Side-chain changes in a minibinder for a Pontibacter STAS/SEC14 domain-containing protein

Target sequence: MENPFDFIEFRLDADKKLLYGKWLRDVNNAEYQSGLKYTYELIKDNAITRWLQNSTHLSPRALEDQKWVAEDFGLMLTQSPIKYIATVVPANSLHYPVLLSLREKAYRIFGKTKFMEIFETEEEALAWLIPNMQFYRLPAKILVPNTNHTL

Starting binder, 64 residues: MKLTPEEIKESLRFMDEQLDKAEAAAEELRRSGGKDEEARLKLLSYFNAFAILYEKARAFAELQ

Predicted structure:
Amino acid sequence: MENPFDFIEFRLDADKKLLYGKWLRDVNNAEYQSGLKYTYELIKDNAITRWLQNSTHLSPRALEDQKWVAEDFGLMLTQSPIKYIATVVPANSLHYPVLLSLREKAYRIFGKTKFMEIFETEEEALAWLIPNMQFYRLPAKILVPNTNHTL
Amino acid sequence: MKLTPEEIKESLRFMDEQLDKAEAAAEELRRSGGKDEEARLKLLSYFNAFAILYEKARAFAELQ
Repeated sequence: MENPFDFIEFRLDADKKLLYGKWLRDVNNAEYQSGLKYTYELIKDNAITRWLQNSTHLSPRALEDQKWVAEDFGLMLTQSPIKYIATVVPANSLHYPVLLSLREKAYRIFGKTKFMEIFETEEEALAWLIPNMQFYRLPAKILVPNTNHTL
Repeated sequence: MKLTPEEIKESLRFMDEQLDKAEAAAEELRRSGGKDEEARLKLLSYFNAFAILYEKARAFAELQ
């Protein structure tokens, strides 16, 4: 199994049906959509039920990408066996009233479902995704092919 | 790429709209006792969209 991208890191635990995806840098629209399409193929092809997405290095997505995620990628996810999504983002201590209000609304909706949650660290996200595993360690990353000899 | 203040406002409105849809799906899931698989999958989709907003909220705060 090979990772075709240098901007996103994947780790796969087949026994836990867990996919780890970490964006390694900010990306453009094409990279973003292709990375998520490949994430979907990994989820589908490996019967993944637990997905950790580390988005700490992404800049704000343009509205076009937001709509694509909500409409196109969302439809793709409904065709997959995904059950739990943990997203890792940095906490922000600056509180605008509108942002605080949106976060509180989201917490009321998502925090009660137990199917999805936002975390400040990968450790917290993994503990939530795989309860009762005191020393869980992510497996090795899926290697990016070496292409320097072809160019 | 950095967003303009107008683009951030549009993004926040779009996210609020998605949260309204998520709230409706959450009610359907609750009414079904957690058995409505379509509602559950919609919630997962709306959550991914919200995670994008959380990144934008952080980036917007850094511009201030």

The site on this STAS/SEC14 domain-containing protein ran from a loop at target P60 and R61, across a helical stretch bearing Q66, V69 and F73, to another bearing L102, K105, A106, I109 and F110. Target strand residues such as W51, M116 and I118 added further hydrophobic surface. The binder met the site with two helices and its N-terminal loop.

All structures and binding effects here were computed, and none was measured experimentally. Each step was compared with the parent sequence, meaning the best design up to that point, and substitutions were carried forward only where stated.

Step 1. Following F50→Y and F60→I in helix 2, the binder was predicted to bind far more weakly. Binder F50 had rested against target A106, F110 and I118, while F60 had no lasting contact. The variant could not be placed reliably. Burying a tyrosine hydroxyl among nonpolar groups may have been costly, although neither substitution was tested alone.

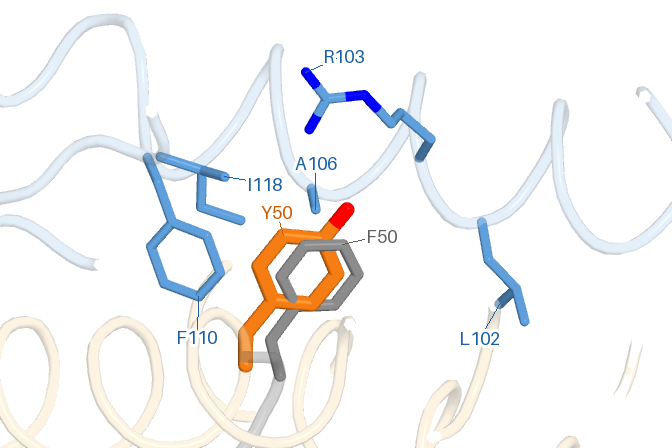
F50→Y laid onto the parent's pose, with the old side chain gray, the new one orange and target L102, R103, A106, F110 and I118 blue. Throughout, dashed lines are the polar contacts of just the one model drawn; some don't hold up in repeat predictions, and the text doesn't count them.

Step 2. The model estimated that M15→F, I52→L and K56→N together boosted binding. In helix 2, position 52 exchanged target R61 for W51, V69 and F73, more natural company for an aliphatic side chain. Binder K56 had leaned on target P60, whereas N56 hydrogen-bonded to the backbone of R61. In helix 1, F15 grazed target L102, where methionine had made no steady contact. The credit could not be divided, and all three substitutions entered the parent sequence.

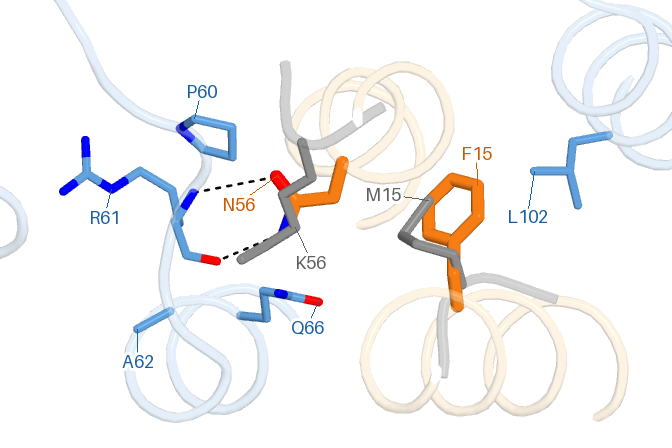
K56→N and M15→F with target P60, R61, Q66 and L102.

Step 3. A22→R, Y46→H and R58→M appeared detrimental to predicted binding. In helix 1, R22 kept alanine's contact with target F110, but in helix 2, H46 lost the one tyrosine had made. Binder position 58 moved from target Y96 and L99 to S93, L94 and L99. Reduced cover of F110 may have outweighed new hydrogen bonds to target S55 and S93.

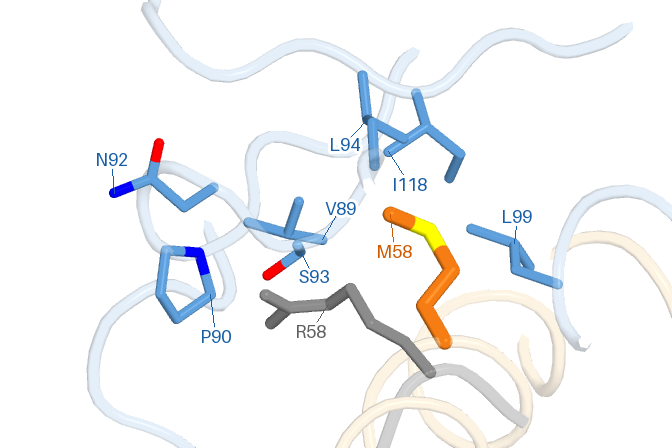
R58→M with target S93, L94 and L99.

Step 4. F14→K, E55→K and N56→P were assessed together. Predicted verdict: a large loss. No dependable complex emerged. Binder F14 had lain across target L63, Q66, K67 and A70, E55 had touched V89, and N56 had bonded to the R61 backbone. Removing the aromatic ring from helix 1, reversing a charge or disrupting helix 2 with proline could each have been responsible.

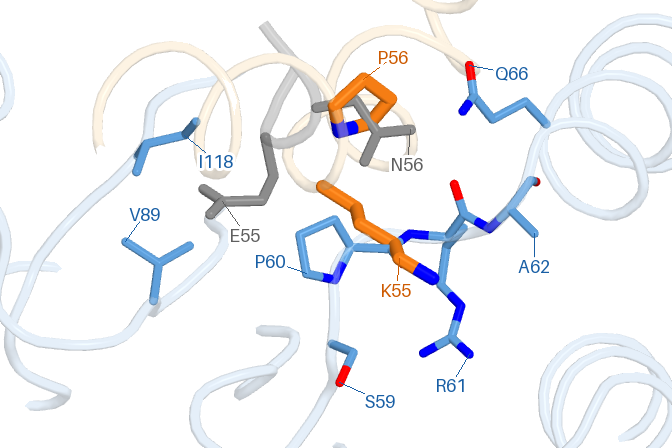
E55→K and N56→P laid onto the parent's pose, near target P60, R61 and V89.

Step 5. For E10→D and L19→D in helix 1, the computed result was a setback. Position 10 brushed target L63 either way. Binder L19 had spanned target K105, A106, I109 and F110, but D19 reached only K105. It formed a salt bridge there while binder D16 and D20 lost theirs, so hydrophobic contact was apparently given up merely to change the lysine's partner.

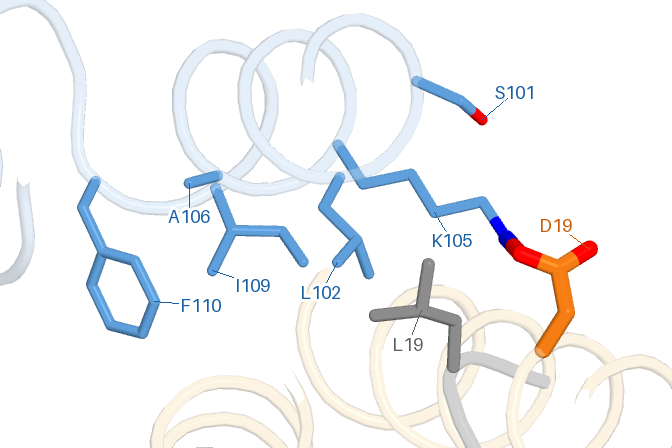
L19→D with target K105, A106, I109 and F110.

Step 6. In this binder, L43→D, F47→Y and A61→F sharply reduced predicted binding. Along helix 2, L43 had contacted target F110, F47 had met F110 and F115, and A61 had touched Y96. The variant's placement was uncertain. A carboxylate beside target F110 was a plausible cause, since charges are expensive to strip of water, but its effect was not isolated.

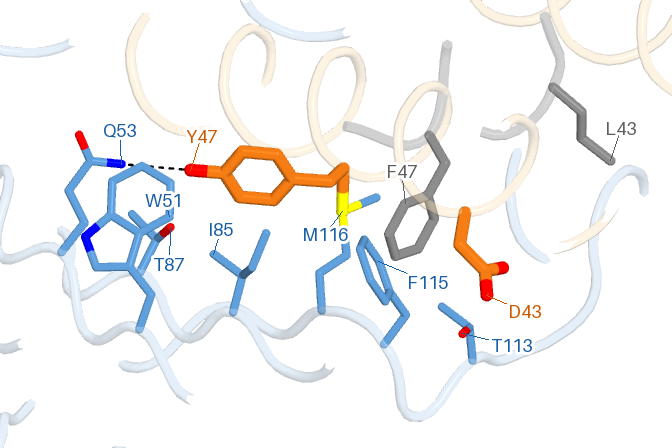
F47→Y and L43→D with target I85, F115 and M116.

Step 7. After E10→Q and N56→H, the binder was expected to bind more weakly. Binder Q10 still only skimmed target L63. H56 kept the hydrogen bond to the target R61 backbone, added one to Q66 and pressed against P60. These richer contacts did not explain the decline.

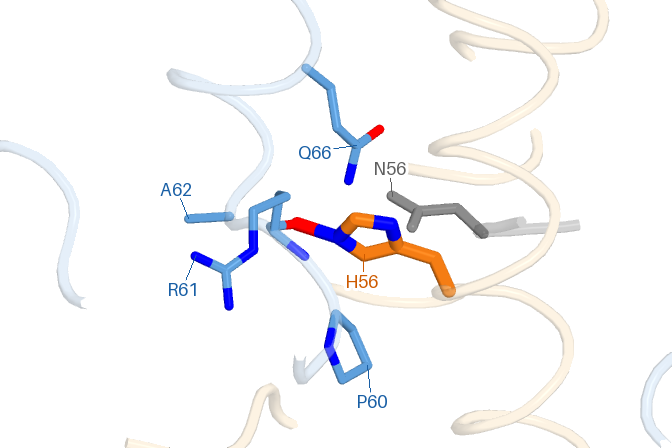
N56→H with target P60, R61 and Q66.

Step 8. The model estimated that L3→R, in the N-terminal loop, diminished binding. Arginine retained leucine's contact with target A62 and added hydrogen bonds to the backbone of P60 and R61. The contacts gave no clear reason, though immobilizing and desolvating a long, charged side chain may have cost more than those bonds returned.

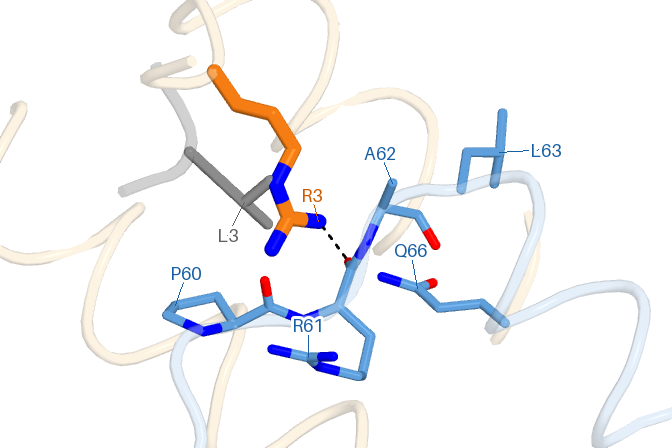
L3→R with target P60, R61 and A62.

Step 9. E23→T in helix 1 appeared harmful to modelled binding. Glutamate had formed a salt bridge with target R108 and lain against I109. Threonine lost the bridge and scarcely reached I109, and binder D20 also lost its pairing with target K105. Both charge and reach probably mattered here.

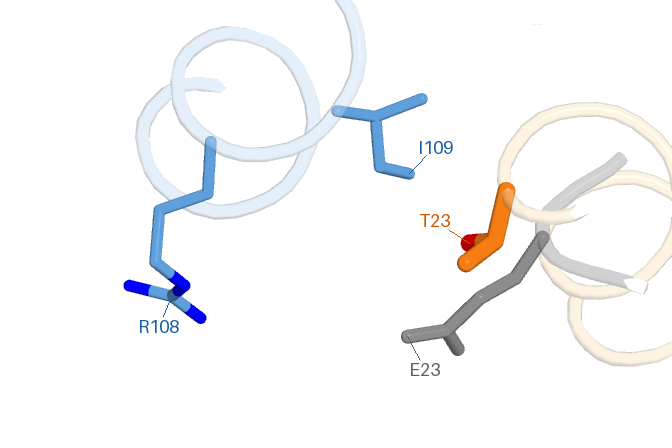
E23→T with target R108 and I109.

Step 10. N56→Y was assessed alone. Predicted verdict: a loss. Tyrosine preserved the bond to the target R61 backbone and added contact with P60 and Q66. As with histidine, more contact accompanied a poorer result, suggesting that a compact amide suited this spot beside the target loop better than a ring did.

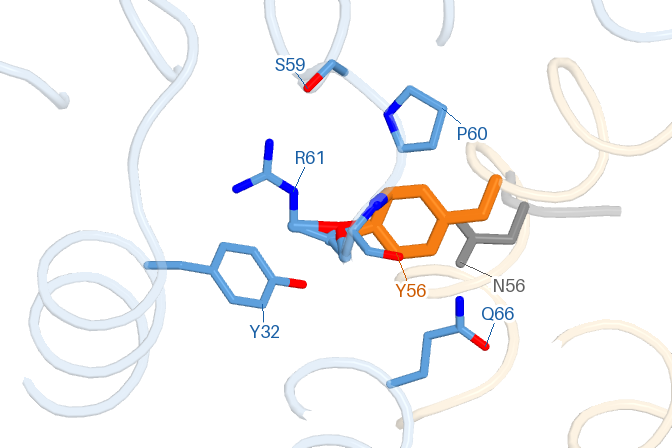
N56→Y with target P60, R61 and Q66.

Step 11. For L41→H in helix 2, the prediction was a neutral change. Leucine had only grazed target T78, whereas histidine settled against L75 and T78. The extra contact brought no evident benefit, so the parent sequence kept leucine.

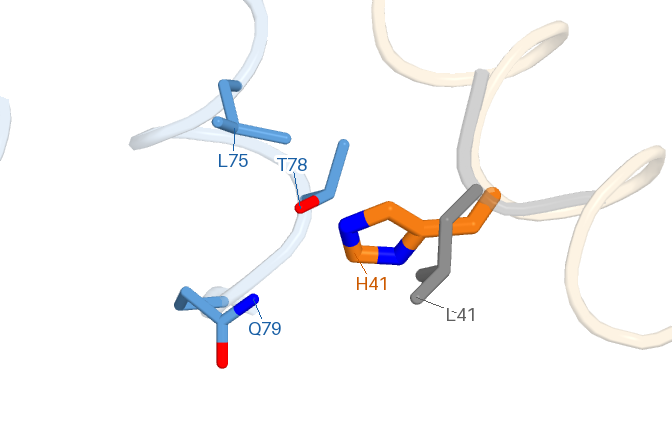
L41→H with target L75, T78 and Q79.

Step 12. In this binder, L19→T, D20→L and L43→I reduced computed binding. Binder T19 made only glancing contact with target K105 and I109, giving up A106 and F110. L20 could not replace aspartate's salt bridge to target K105, while I43 stayed on F110. The result agreed with step 5 in suggesting that position 19 needed nonpolar bulk, although the lost bridge may also have counted.

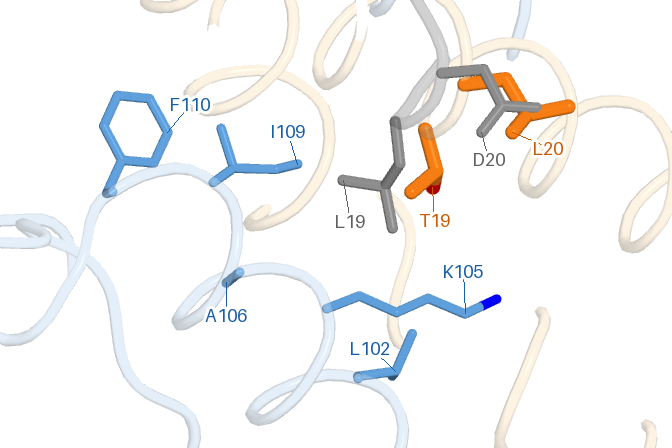
L19→T and D20→L with target K105, A106, I109 and F110.

Step 13. Following S45→D and F50→Q in helix 2, the binder was predicted to bind far more weakly. No trustworthy bound arrangement was found. Binder S45 had hydrogen-bonded to the backbone of target L75, and F50 had sat among A106, F110 and M116. Aspartate lacks serine's donor hydroxyl, and glutamine is a poor stand-in for a phenyl ring. As in step 1, a more polar residue at position 50 coincided with a large loss, again alongside another change.

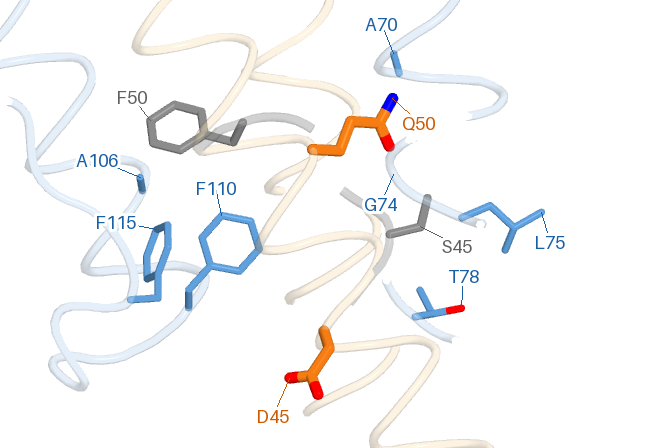
F50→Q and S45→D laid onto the parent's pose, near target L75, A106 and F110.

Step 14. The model estimated that L52→A and E62→I in helix 2 diminished binding. Binder L52 had nestled against target W51, V69 and F73, but alanine only brushed Y32 and V69. I62 also made less contact with target Y96 than glutamate had. An underfilled hydrophobic pocket at position 52 was a likely contributor.

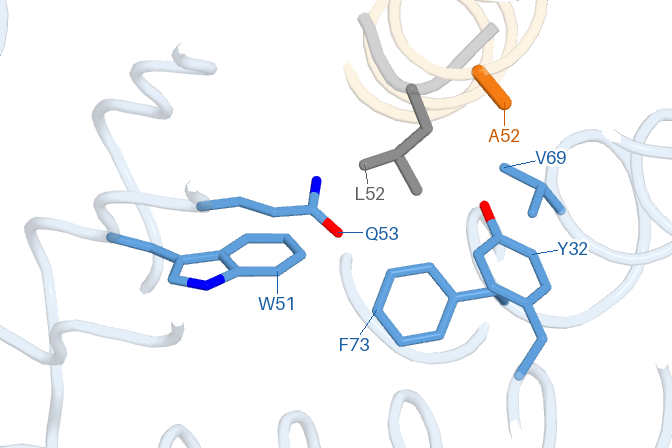
L52→A with target Y32, W51, V69 and F73.

Step 15. E23→I appeared detrimental to predicted binding. Isoleucine maintained contact with target I109 but could not pair with R108. Nearby, binder L19 lost target A106 and binder A22 lost F110. Taken with step 9, this suggested that nonpolar contact alone could not replace the salt bridge.

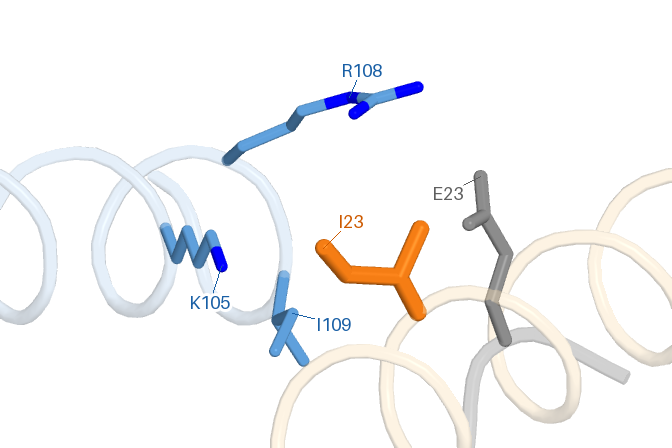
E23→I with target K105, R108 and I109.

Step 16. E23→D and L52→A were assessed together. Predicted verdict: a large loss. The variant had no reliable placement. Aspartate kept the charge but may have been too short for target R108 and I109, while alanine removed the bulk that had met target W51, V69 and F73. Weakening the hold of both helices at once could account for the size of the effect.

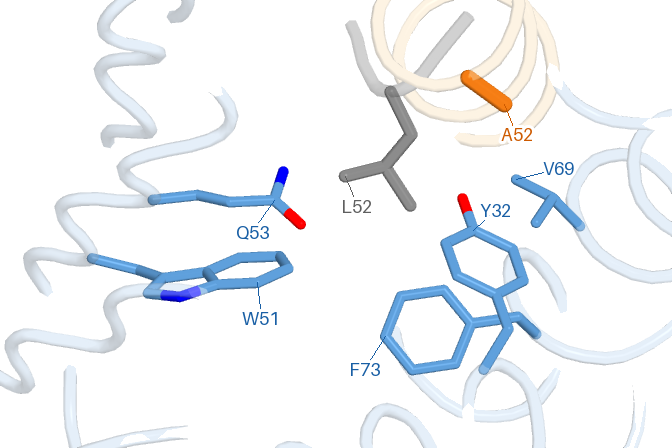
L52→A with target Y32, W51, Q53, V69 and F73.

Step 17. For Y54→L in helix 2, the computed result was a large improvement. Leucine touched the same target residues as tyrosine: L99, R103 and I118. Elsewhere, binder L41 gained target L75, binder L44 and F47 gained K114, and binder D16 lost its bridge to K105. The unchanged partners left the gain unexplained, though a smaller side chain without a hydroxyl may have let the helix seat better. L54 joined the parent sequence.

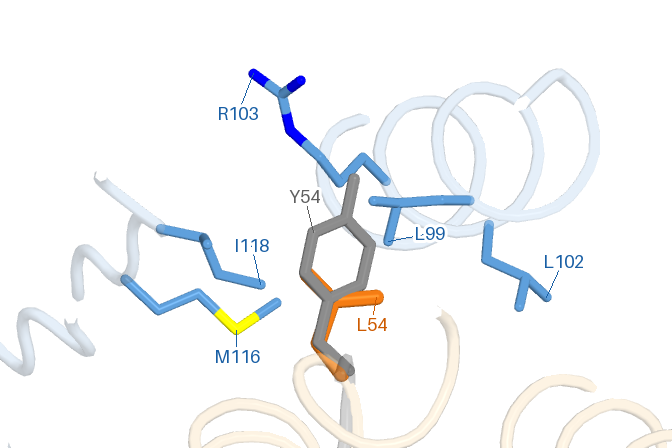
Y54→L with target L99, R103 and I118.

Step 18. In this binder, L19→F and L52→I boosted predicted binding. In the updated parent sequence, L19 had contacted only target K105, whereas F19 covered L102, K105, A106 and I109. Position 52, restored to its original isoleucine, kept target W51, V69 and F73 but lost L36. Binder A51 gained a backbone hydrogen bond to target T87, and contacts with target K114 disappeared. The broad ring offered a plausible, though not isolated, explanation. Both substitutions were kept.

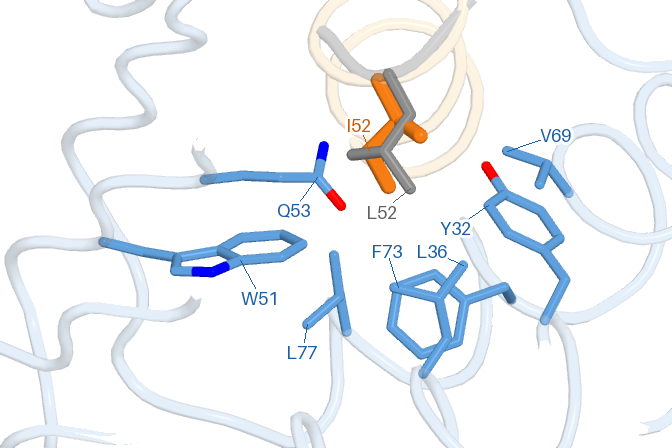
L52→I with target L36, W51, V69 and F73.

Step 19. Following A22→M and F47→R, the binder was predicted to bind more strongly. In helix 1, methionine extended alanine's contact with target F110 to I109. In helix 2, R47 stayed against target F110 and F115 but released M116, while binder F50 shifted from F110 to L102, A106 and M116. Methionine may have filled spare room, and arginine can lie favorably against aromatic rings, but their shares were unknown. Both substitutions were carried forward.

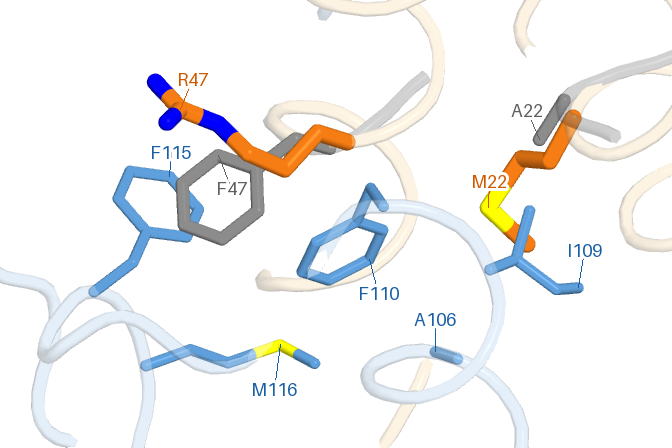
F47→R and A22→M with target I109, F110, F115 and M116.

The best design overall came from step 19 and was predicted to bind far better than the start, with a confidently modelled interface. Its net changes were M15→F, L19→F, A22→M, F47→R, Y54→L and K56→N.

Final sequence: MKLTPEEIKESLRFFDEQFDKMEAAAEELRRSGGKDEEARLKLLSYRNAFAILLENARAFAELQ

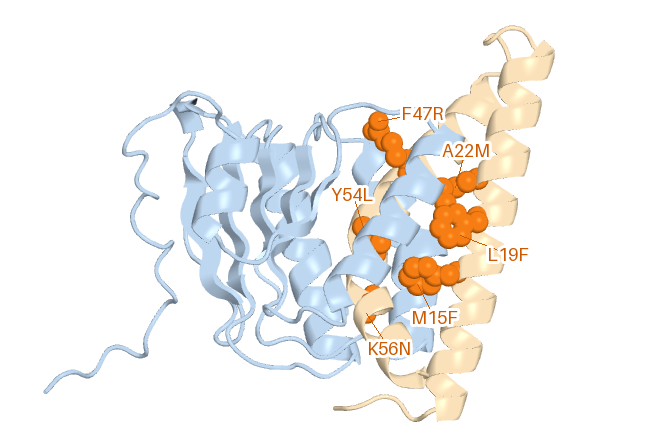
The final complex, with the target pale blue, the binder pale orange and side chains that differ from the start as orange spheres.

Overall, the predictions favored well-fitted hydrophobic side chains on both binder helices. Phenylalanines at 19 and 50 and methionine at 22 covered the target surface from L102 to F110, with binder L43 alongside, while binder F14 lay across the target helix from L63 to A70. Position 52 suited leucine or isoleucine against target W51, V69 and F73. Leucine in place of tyrosine at 54 gave the only gain traceable to a single substitution, and position 47 accepted phenylalanine or arginine.

Among polar residues, the predictions favored asparagine at binder 56, bonded to the target R61 backbone, and glutamate at binder 23 beside target I109, although its salt bridge to R108 was absent from the final model. Binder S45 retained its bond to the target L75 backbone.

They disfavored rings at binder 56, arginine at 3, and threonine or isoleucine at 23. On the weaker evidence of combined substitutions, they also disfavored small polar residues at 19, added polarity at 50, alanine at 52, aspartate at 43 or 45, and proline within helix 2. Added contacts alone were a poor guide to predicted binding.